The target is a helix-turn-helix domain-containing protein from Streptomyces.

Target sequence: MPLRTNGGAVRERRLLKGLTIAEFARHAEYSANHVSQIELGHENGGLGFLRAAAEILDCSIEDITEGVVPRRSPSEASTASASTDAA

Starting nanobody, numbered sequentially along its chain: QVQLQESGGGLVQAGGSLRLTCALSERTGILKQMGWFRQPPGKEREFVASLKLSDGTTHYTDSVKGRFTISRDNAENTLYLQMNSLKTEDTAVYYCAAGLRAPGNSPSSYGYWGQGTQVTVSS

Modelled complex:
Amino acid sequence: MPLRTNGGAVRERRLLKGLTIAEFARHAEYSANHVSQIELGHENGGLGFLRAAAEILDCSIEDITEGVVPRRSPSEASTASASTDAA
Amino acid sequence: QVQLQESGGGLVQAGGSLRLTCALSERTGILKQMGWFRQPPGKEREFVASLKLSDGTTHYTDSVKGRFTISRDNAENTLYLQMNSLKTEDTAVYYCAAGLRAPGNSPSSYGYWGQGTQVTVSS
Repeated sequence: MPLRTNGGAVRERRLLKGLTIAEFARHAEYSANHVSQIELGHENGGLGFLRAAAEILDCSIEDITEGVVPRRSPSEASTASASTDAA
Repeated sequence: QVQLQESGGGLVQAGGSLRLTCALSERTGILKQMGWFRQPPGKEREFVASLKLSDGTTHYTDSVKGRFTISRDNAENTLYLQMNSLKTEDTAVYYCAAGLRAPGNSPSSYGYWGQGTQVTVSS
């Protein structure tokens, strides 16, 4: 199953860190427009984006990947939902 | 937004010392690394020193090793560059930089920059 970026999770975590799209994009080495489209769900971020975002946001790739089954509290990240690193 | 302001530059004789100071705004808790870069006249900006904030690991470019020391104060809102045994080759605009990732010594690894402070070393 291909990895798909959870744009909403990225946006939520970015806002909790107090980062603008411009700040975040600059450090992820993506354009601000590209990040905006990923957060809106209009584009998918590849594995490179997910790795950069996880580092900037202090989270796991699983926390910002779609296909996670969040049956539990937000404090629990499922390691099973990130089954492949291919983008 | 993270803001950086350098101070402490000036004119100094070769063999002398200067200490550069970089004042950081609030929000320093998101930073992963800080560093100093310099731009000599007519040259591209080059790496001088870096400090990894999680464990204090430092790196220096070879030409300044043993003469320059990067450090951060107890409050962690100020970054320093102590420059000893200065040479005319150290003449440059010095920039403080900070980043949200710790990927290396390239300027592209840093997303926050100060305005720069001129250091001129006369013989």

Every complex described here is a model, and every binding outcome is a prediction drawn from those models rather than a measurement.

## Serine at 102

We begin in the binder's CDR3, with serine in place of Ala102. Predicted affinity is essentially unchanged. Alanine hydrogen-bonds to the target's Glu55 through its backbone, and serine does the same, so the side chain probably matters little to this contact. The starting design remains the running best.

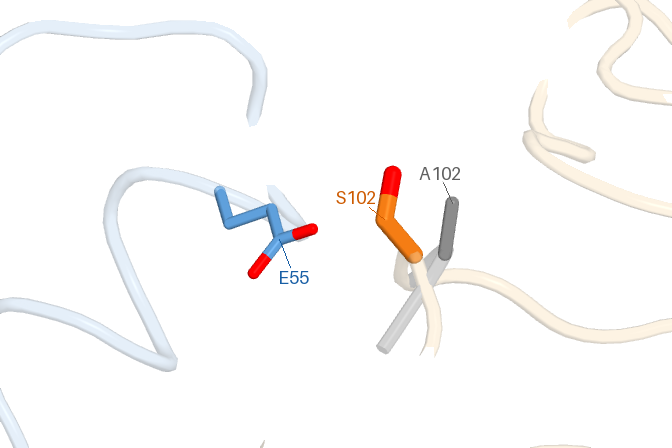
Serine in place of Ala102 beside Glu55, with the old side chain gray, the new one orange and the target's residue blue. These views use one predicted model apiece and draw its polar contacts as dashes; the text goes by what most predictions agree on, which may be fewer bonds.

## Glutamine at 100

Next, in the same loop, comes glutamine in place of Leu100. This is predicted to weaken binding sharply. Leucine rests against the target's Leu19, His27 and Ile56, and its backbone hydrogen-bonds to His27. With glutamine, the binder has no reliable modeled position. A polar amide is plausibly a poor match for this largely hydrophobic patch, and we keep leucine.

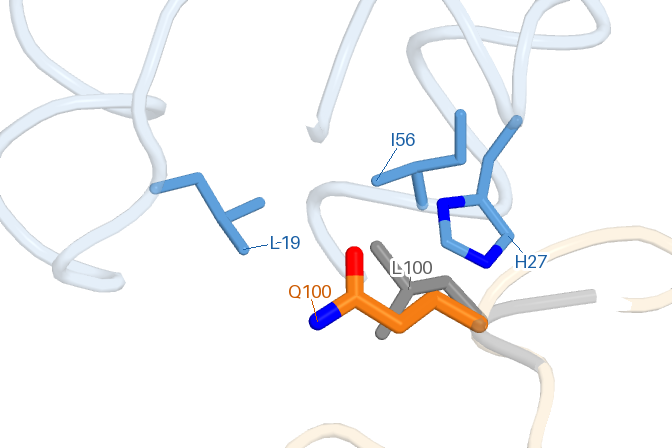
Glutamine in place of Leu100, overlaid on the earlier pose with the target's Leu19, His27 and Ile56.

## Leucine at 110

With leucine in place of Tyr110, also in CDR3, predicted affinity holds steady. Both side chains only graze the target's His27. The binder's Leu100 loses its backbone hydrogen bond to that histidine, at no evident cost. The running best stays.

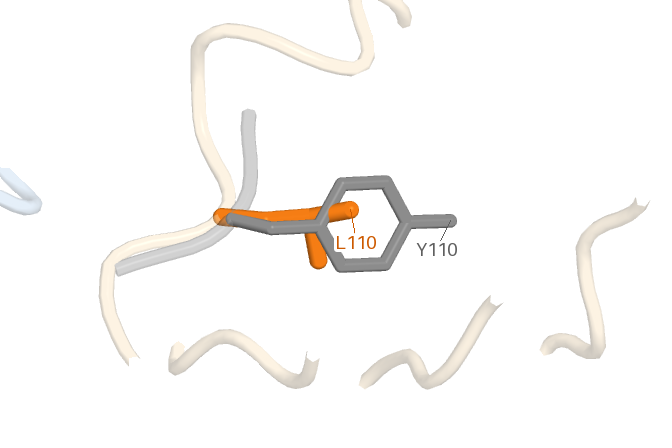
Leucine in place of Tyr110, with no target residue near enough to draw.

## Valine at 100

Now consider valine in place of Leu100. Predicted affinity falls steeply, and the binder's placement becomes uncertain. Valine is hydrophobic too, but it is shorter and branches closer to the backbone, so it may fail to reach across the target's Leu19, His27 and Ile56. Hydrophobicity alone seems insufficient, and leucine stays.

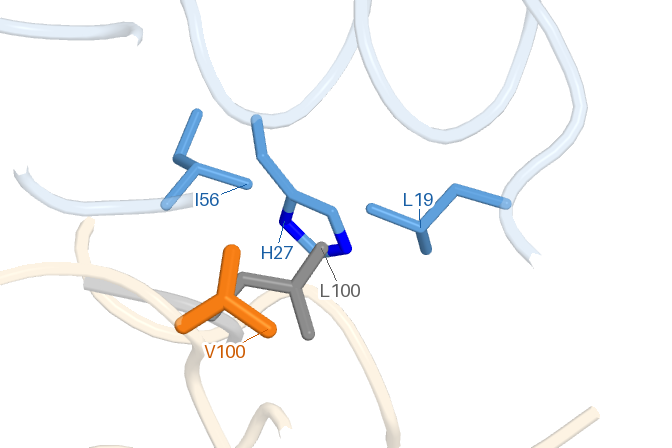
Valine in place of Leu100, with the target's Leu19, His27 and Ile56.

## Arginine at 109

This variant puts arginine in place of Ser109 in CDR3, and is predicted to strengthen binding. Serine only brushes the target's His27, whereas the long, positively charged arginine forms a salt bridge with the target's Glu55. That pairing may outweigh the loss of the hydrogen bonds from the binder's Leu100 and Arg101 to His27. The variant becomes the running best.

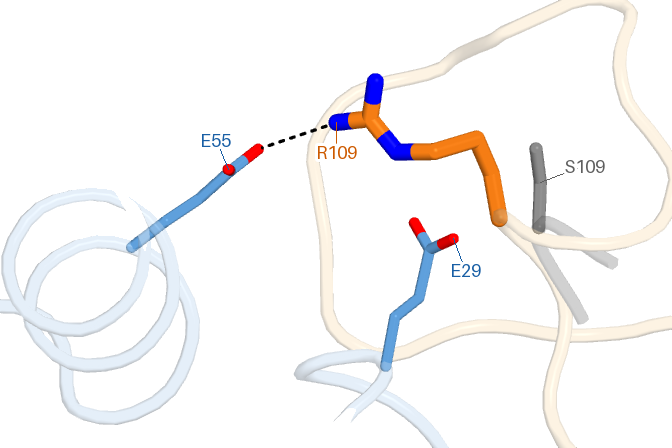
Arginine in place of Ser109, with the target's Glu29 and Glu55.

## Serine at 103

On that background, we take serine in place of Pro103 in CDR3. Predicted affinity increases. Neither residue makes a lasting contact with the target, and the binder's Arg109 loses its salt bridge to Glu55, so the contacts do not explain the gain. Removing proline's ring may let the loop settle differently. The new running best carries Ser103 and Arg109.

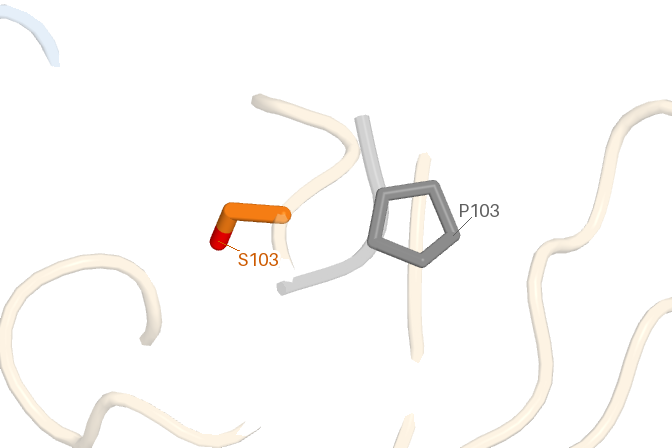
Serine in place of Pro103, with no target residue within drawing range.

## Arginine at 52

Over in CDR2, arginine in place of Lys52 leaves predicted binding about where it was. The positive charge is conserved, and neither side chain engages the target consistently. We do not carry this mutation forward.

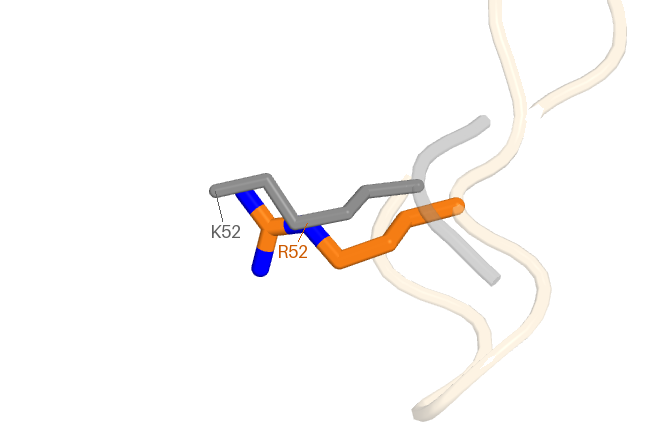
Arginine in place of Lys52, with no target residue close enough to appear.

## Glutamate at 99, histidine at 110

Two CDR3 mutations arrive together: glutamate in place of Gly99 and histidine in place of Tyr110. The pair is predicted to weaken binding greatly. Both original residues sit at the fringe of the target's His27, and the variant has no dependable pose. Glutamate might crowd the loop or be repelled by the target's nearby Glu23, but we cannot separate its effect from histidine's. Neither is kept.

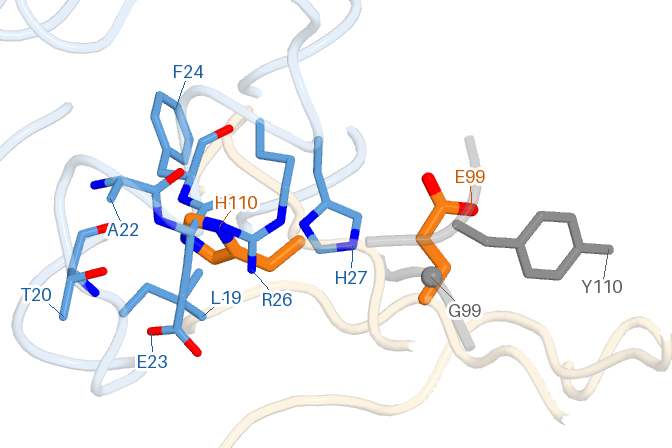
Glutamate in place of Gly99 and histidine in place of Tyr110, overlaid on the earlier pose near target residues including Glu23, Arg26 and His27.

## Tyrosine at 32, isoleucine at 108

Here we have tyrosine in place of Lys32 in CDR1, with isoleucine in place of Ser108 in CDR3. Predicted affinity decreases sharply. In the running best, lysine forms a salt bridge with the target's Asp58 and hydrogen-bonds to the backbone of Glu55, while serine only skims the target's Arg26 and Glu29. The variant cannot be placed with confidence. Losing lysine's charge is a plausible cause, though either mutation could contribute, and both are dropped.

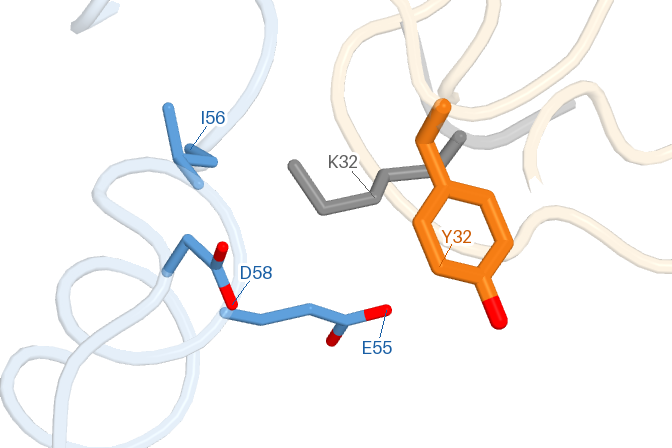
Tyrosine in place of Lys32, with the target's Glu55, Ile56 and Asp58.

## Serine at 102, beside Ser103

We return to serine in place of Ala102, now in the altered loop. There is no appreciable change in predicted affinity. The backbone hydrogen bond to the target's Glu55 persists, and the hydroxyl adds its own, perhaps merely trading a bond to water for one to the target. Alanine stays.

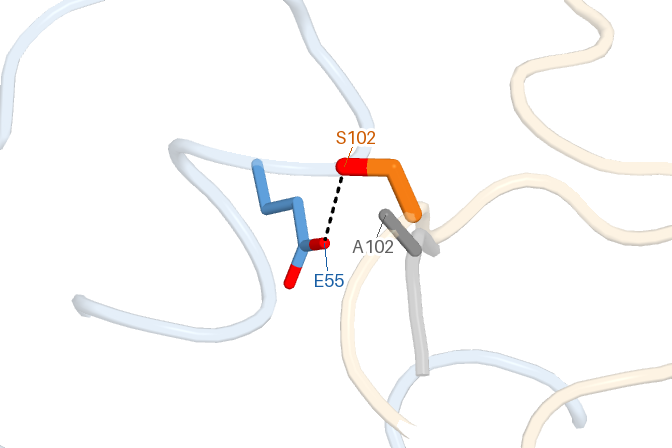
Serine in place of Ala102, next to the target's Glu55.

## Leucine at 101, arginine at 110

This CDR3 variant combines leucine in place of Arg101 with arginine in place of Tyr110. It is predicted to weaken binding severely. Arg101 lies against the target's Ala52, Glu55 and Ile56, forms salt bridges with Glu29 and Glu55, and hydrogen-bonds to the backbone of His27. Leucine preserves only the packing.

The binder's new Arg110 makes a backbone hydrogen bond to the target's Arg26, but the pose shifts. The binder's Arg109 loses the salt bridge it has in the running best, to Glu29, and its Gly111 loses a backbone hydrogen bond to His27. Arg101's polar contacts look valuable, although the paired mutations leave the cause unresolved. We keep neither.

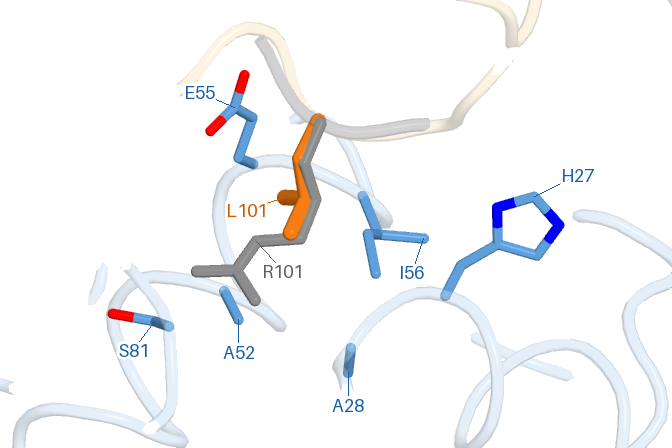
Leucine in place of Arg101, with the old binder overlaid on the new pose near target residues including His27, Ala52, Glu55 and Ile56.

## Methionine at 110

Methionine in place of Tyr110 makes little difference to predicted affinity. Like tyrosine, it has only glancing contact with the target's His27. The binder's Ser103 gains backbone and side-chain hydrogen bonds to the target's Glu55, without a clear benefit. The running best is unchanged.

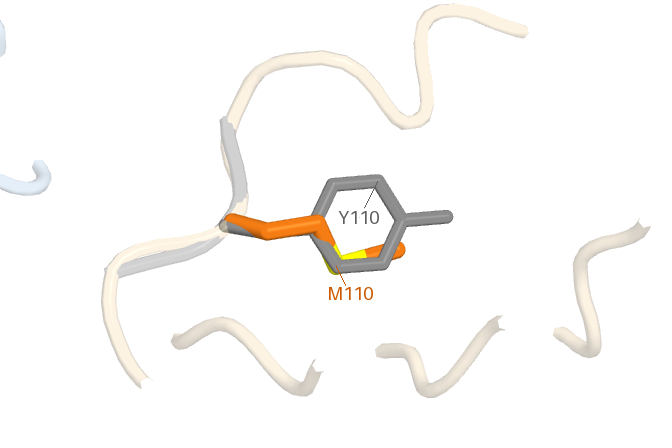
Methionine in place of Tyr110, with no target residue near enough to show.

## Isoleucine at 32

Back in CDR1, we try isoleucine in place of Lys32. Predicted affinity drops a long way. Lysine's salt bridge to the target's Asp58 and hydrogen bond to the Glu55 backbone both disappear, and isoleucine makes no stable contact instead. Because this mutation stands alone, it is firmer evidence that the position needs a long, positive side chain. Lysine stays.

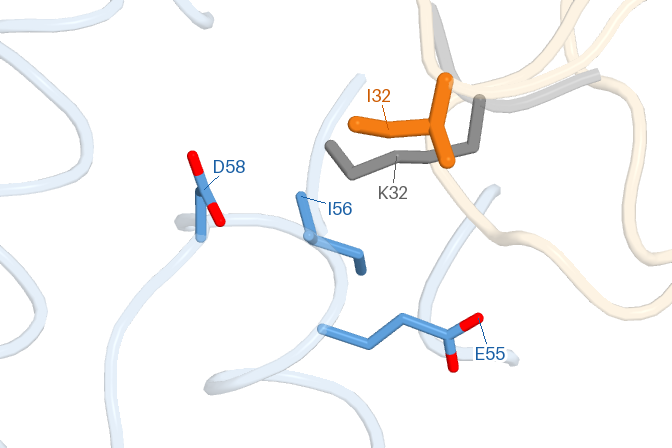
Isoleucine in place of Lys32, with the target's Glu55, Ile56 and Asp58.

## Arginine at 106, tyrosine at 109

Now CDR3 receives arginine in place of Ser106 and tyrosine in place of Arg109. Together they are predicted to strengthen binding. Ser106 has no regular partner on the target, but Arg106 takes over the salt bridge to Glu29 from position 109, where tyrosine only lightly meets His27 and Glu29.

Elsewhere in the binder, Arg101 gains packing against the target's His27, and Ser103 hydrogen-bonds to Glu55 through backbone and side chain. The loop may fit better with its charge moved, though neither mutation can take the credit alone. Both enter the running best.

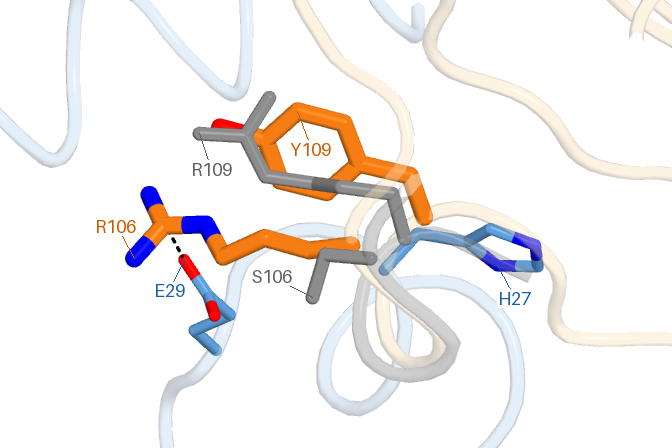
Arginine in place of Ser106 and tyrosine in place of Arg109, with the target's His27 and Glu29.

## Histidine at 108

With histidine in place of Ser108, predicted affinity decreases. In the running best, this CDR3 serine sits against the target's Glu29 and hydrogen-bonds to it, whereas histidine scarcely reaches it. The binder also loses Arg101's packing on His27 and Ser103's hydrogen bonds to Glu55. The bulkier ring may disturb the loop, and we retain serine.

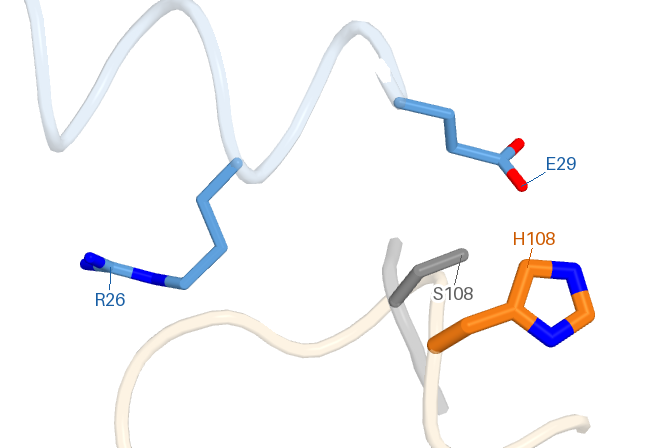
Histidine in place of Ser108, with the target's Arg26 and Glu29.

## Serine at 102, with Arg106 and Tyr109

Serine in place of Ala102 comes up again, and predicted affinity stays level. Either residue holds the target's Glu55 through a backbone hydrogen bond, consistent with a contact that accepts both small side chains. The running best keeps alanine.

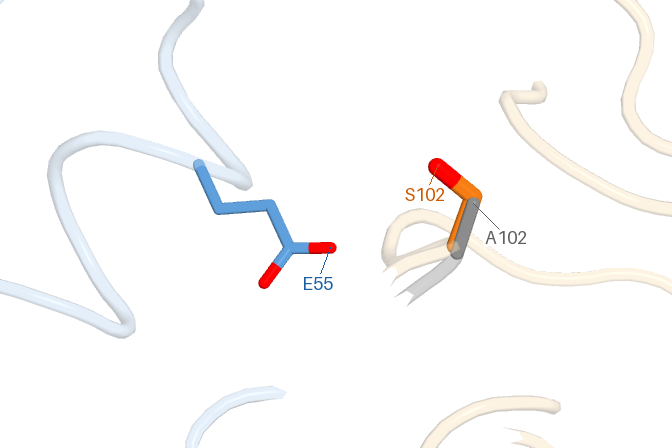
Serine in place of Ala102, alongside the target's Glu55.

## Tyrosine at 100

Tyrosine in place of Leu100 is predicted to weaken binding substantially. Yet it still lies against the target's Leu19, His27 and Ile56 and keeps the backbone hydrogen bond to His27, so the contacts alone do not account for the loss. Taken with glutamine and valine, this suggests a patch that needs leucine's particular size and shape as well as its hydrophobicity. We keep leucine.

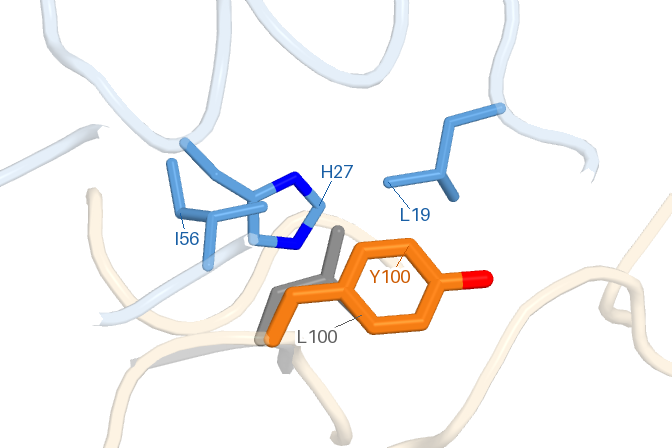
Tyrosine in place of Leu100, with the target's Leu19, His27 and Ile56.

## What the target wants

The best design overall has serine in place of Pro103, arginine in place of Ser106 and tyrosine in place of the original Ser109. Its predicted affinity is much higher than the starting design's, and its modeled interface is moderately confident.

Final sequence: QVQLQESGGGLVQAGGSLRLTCALSERTGILKQMGWFRQPPGKEREFVASLKLSDGTTHYTDSVKGRFTISRDNAENTLYLQMNSLKTEDTAVYYCAAGLRASGNRPSYYGYWGQGTQVTVSS

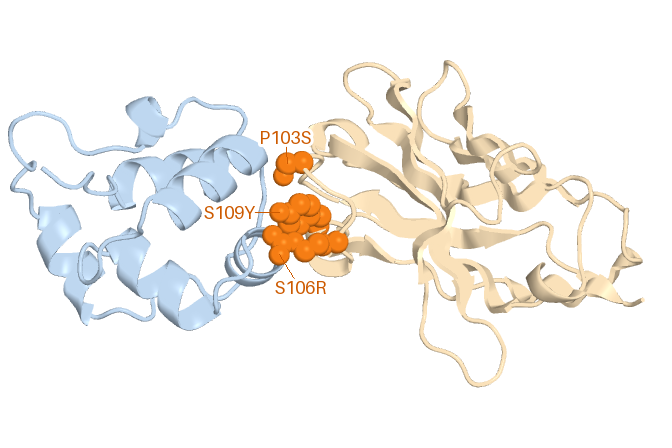
The whole final complex, with the target pale blue, the binder pale orange and the side chains that differ from the start as orange spheres.

The predictions favor a closely fitting hydrophobic contact surrounded by charged and polar partners. The binder's Leu100 covers the target's Leu19, His27 and Ile56. Positive side chains meet the target's acids: Lys32 pairs with Asp58, Arg101 with Glu29 and Glu55, and Arg106 with Glu29. Small hydroxyl side chains fit alongside, with Ser103 bonding to Glu55 and Ser108 to Glu29.

The binder's Arg27 and Tyr112 engage the target's Glu23, and the backbone of its Gly111 bonds to Arg26 and His27, though no variant tests these positions. Binder position 102 accepts alanine or serine, 52 accepts lysine or arginine, and 110 accepts tyrosine, leucine or methionine.

The predictions argue against making Leu100 polar, shorter or aromatic, removing the charge of Lys32, or adding bulk at Ser108. With less certainty, since the evidence comes from paired mutations, they also favor keeping Gly99 and Arg101.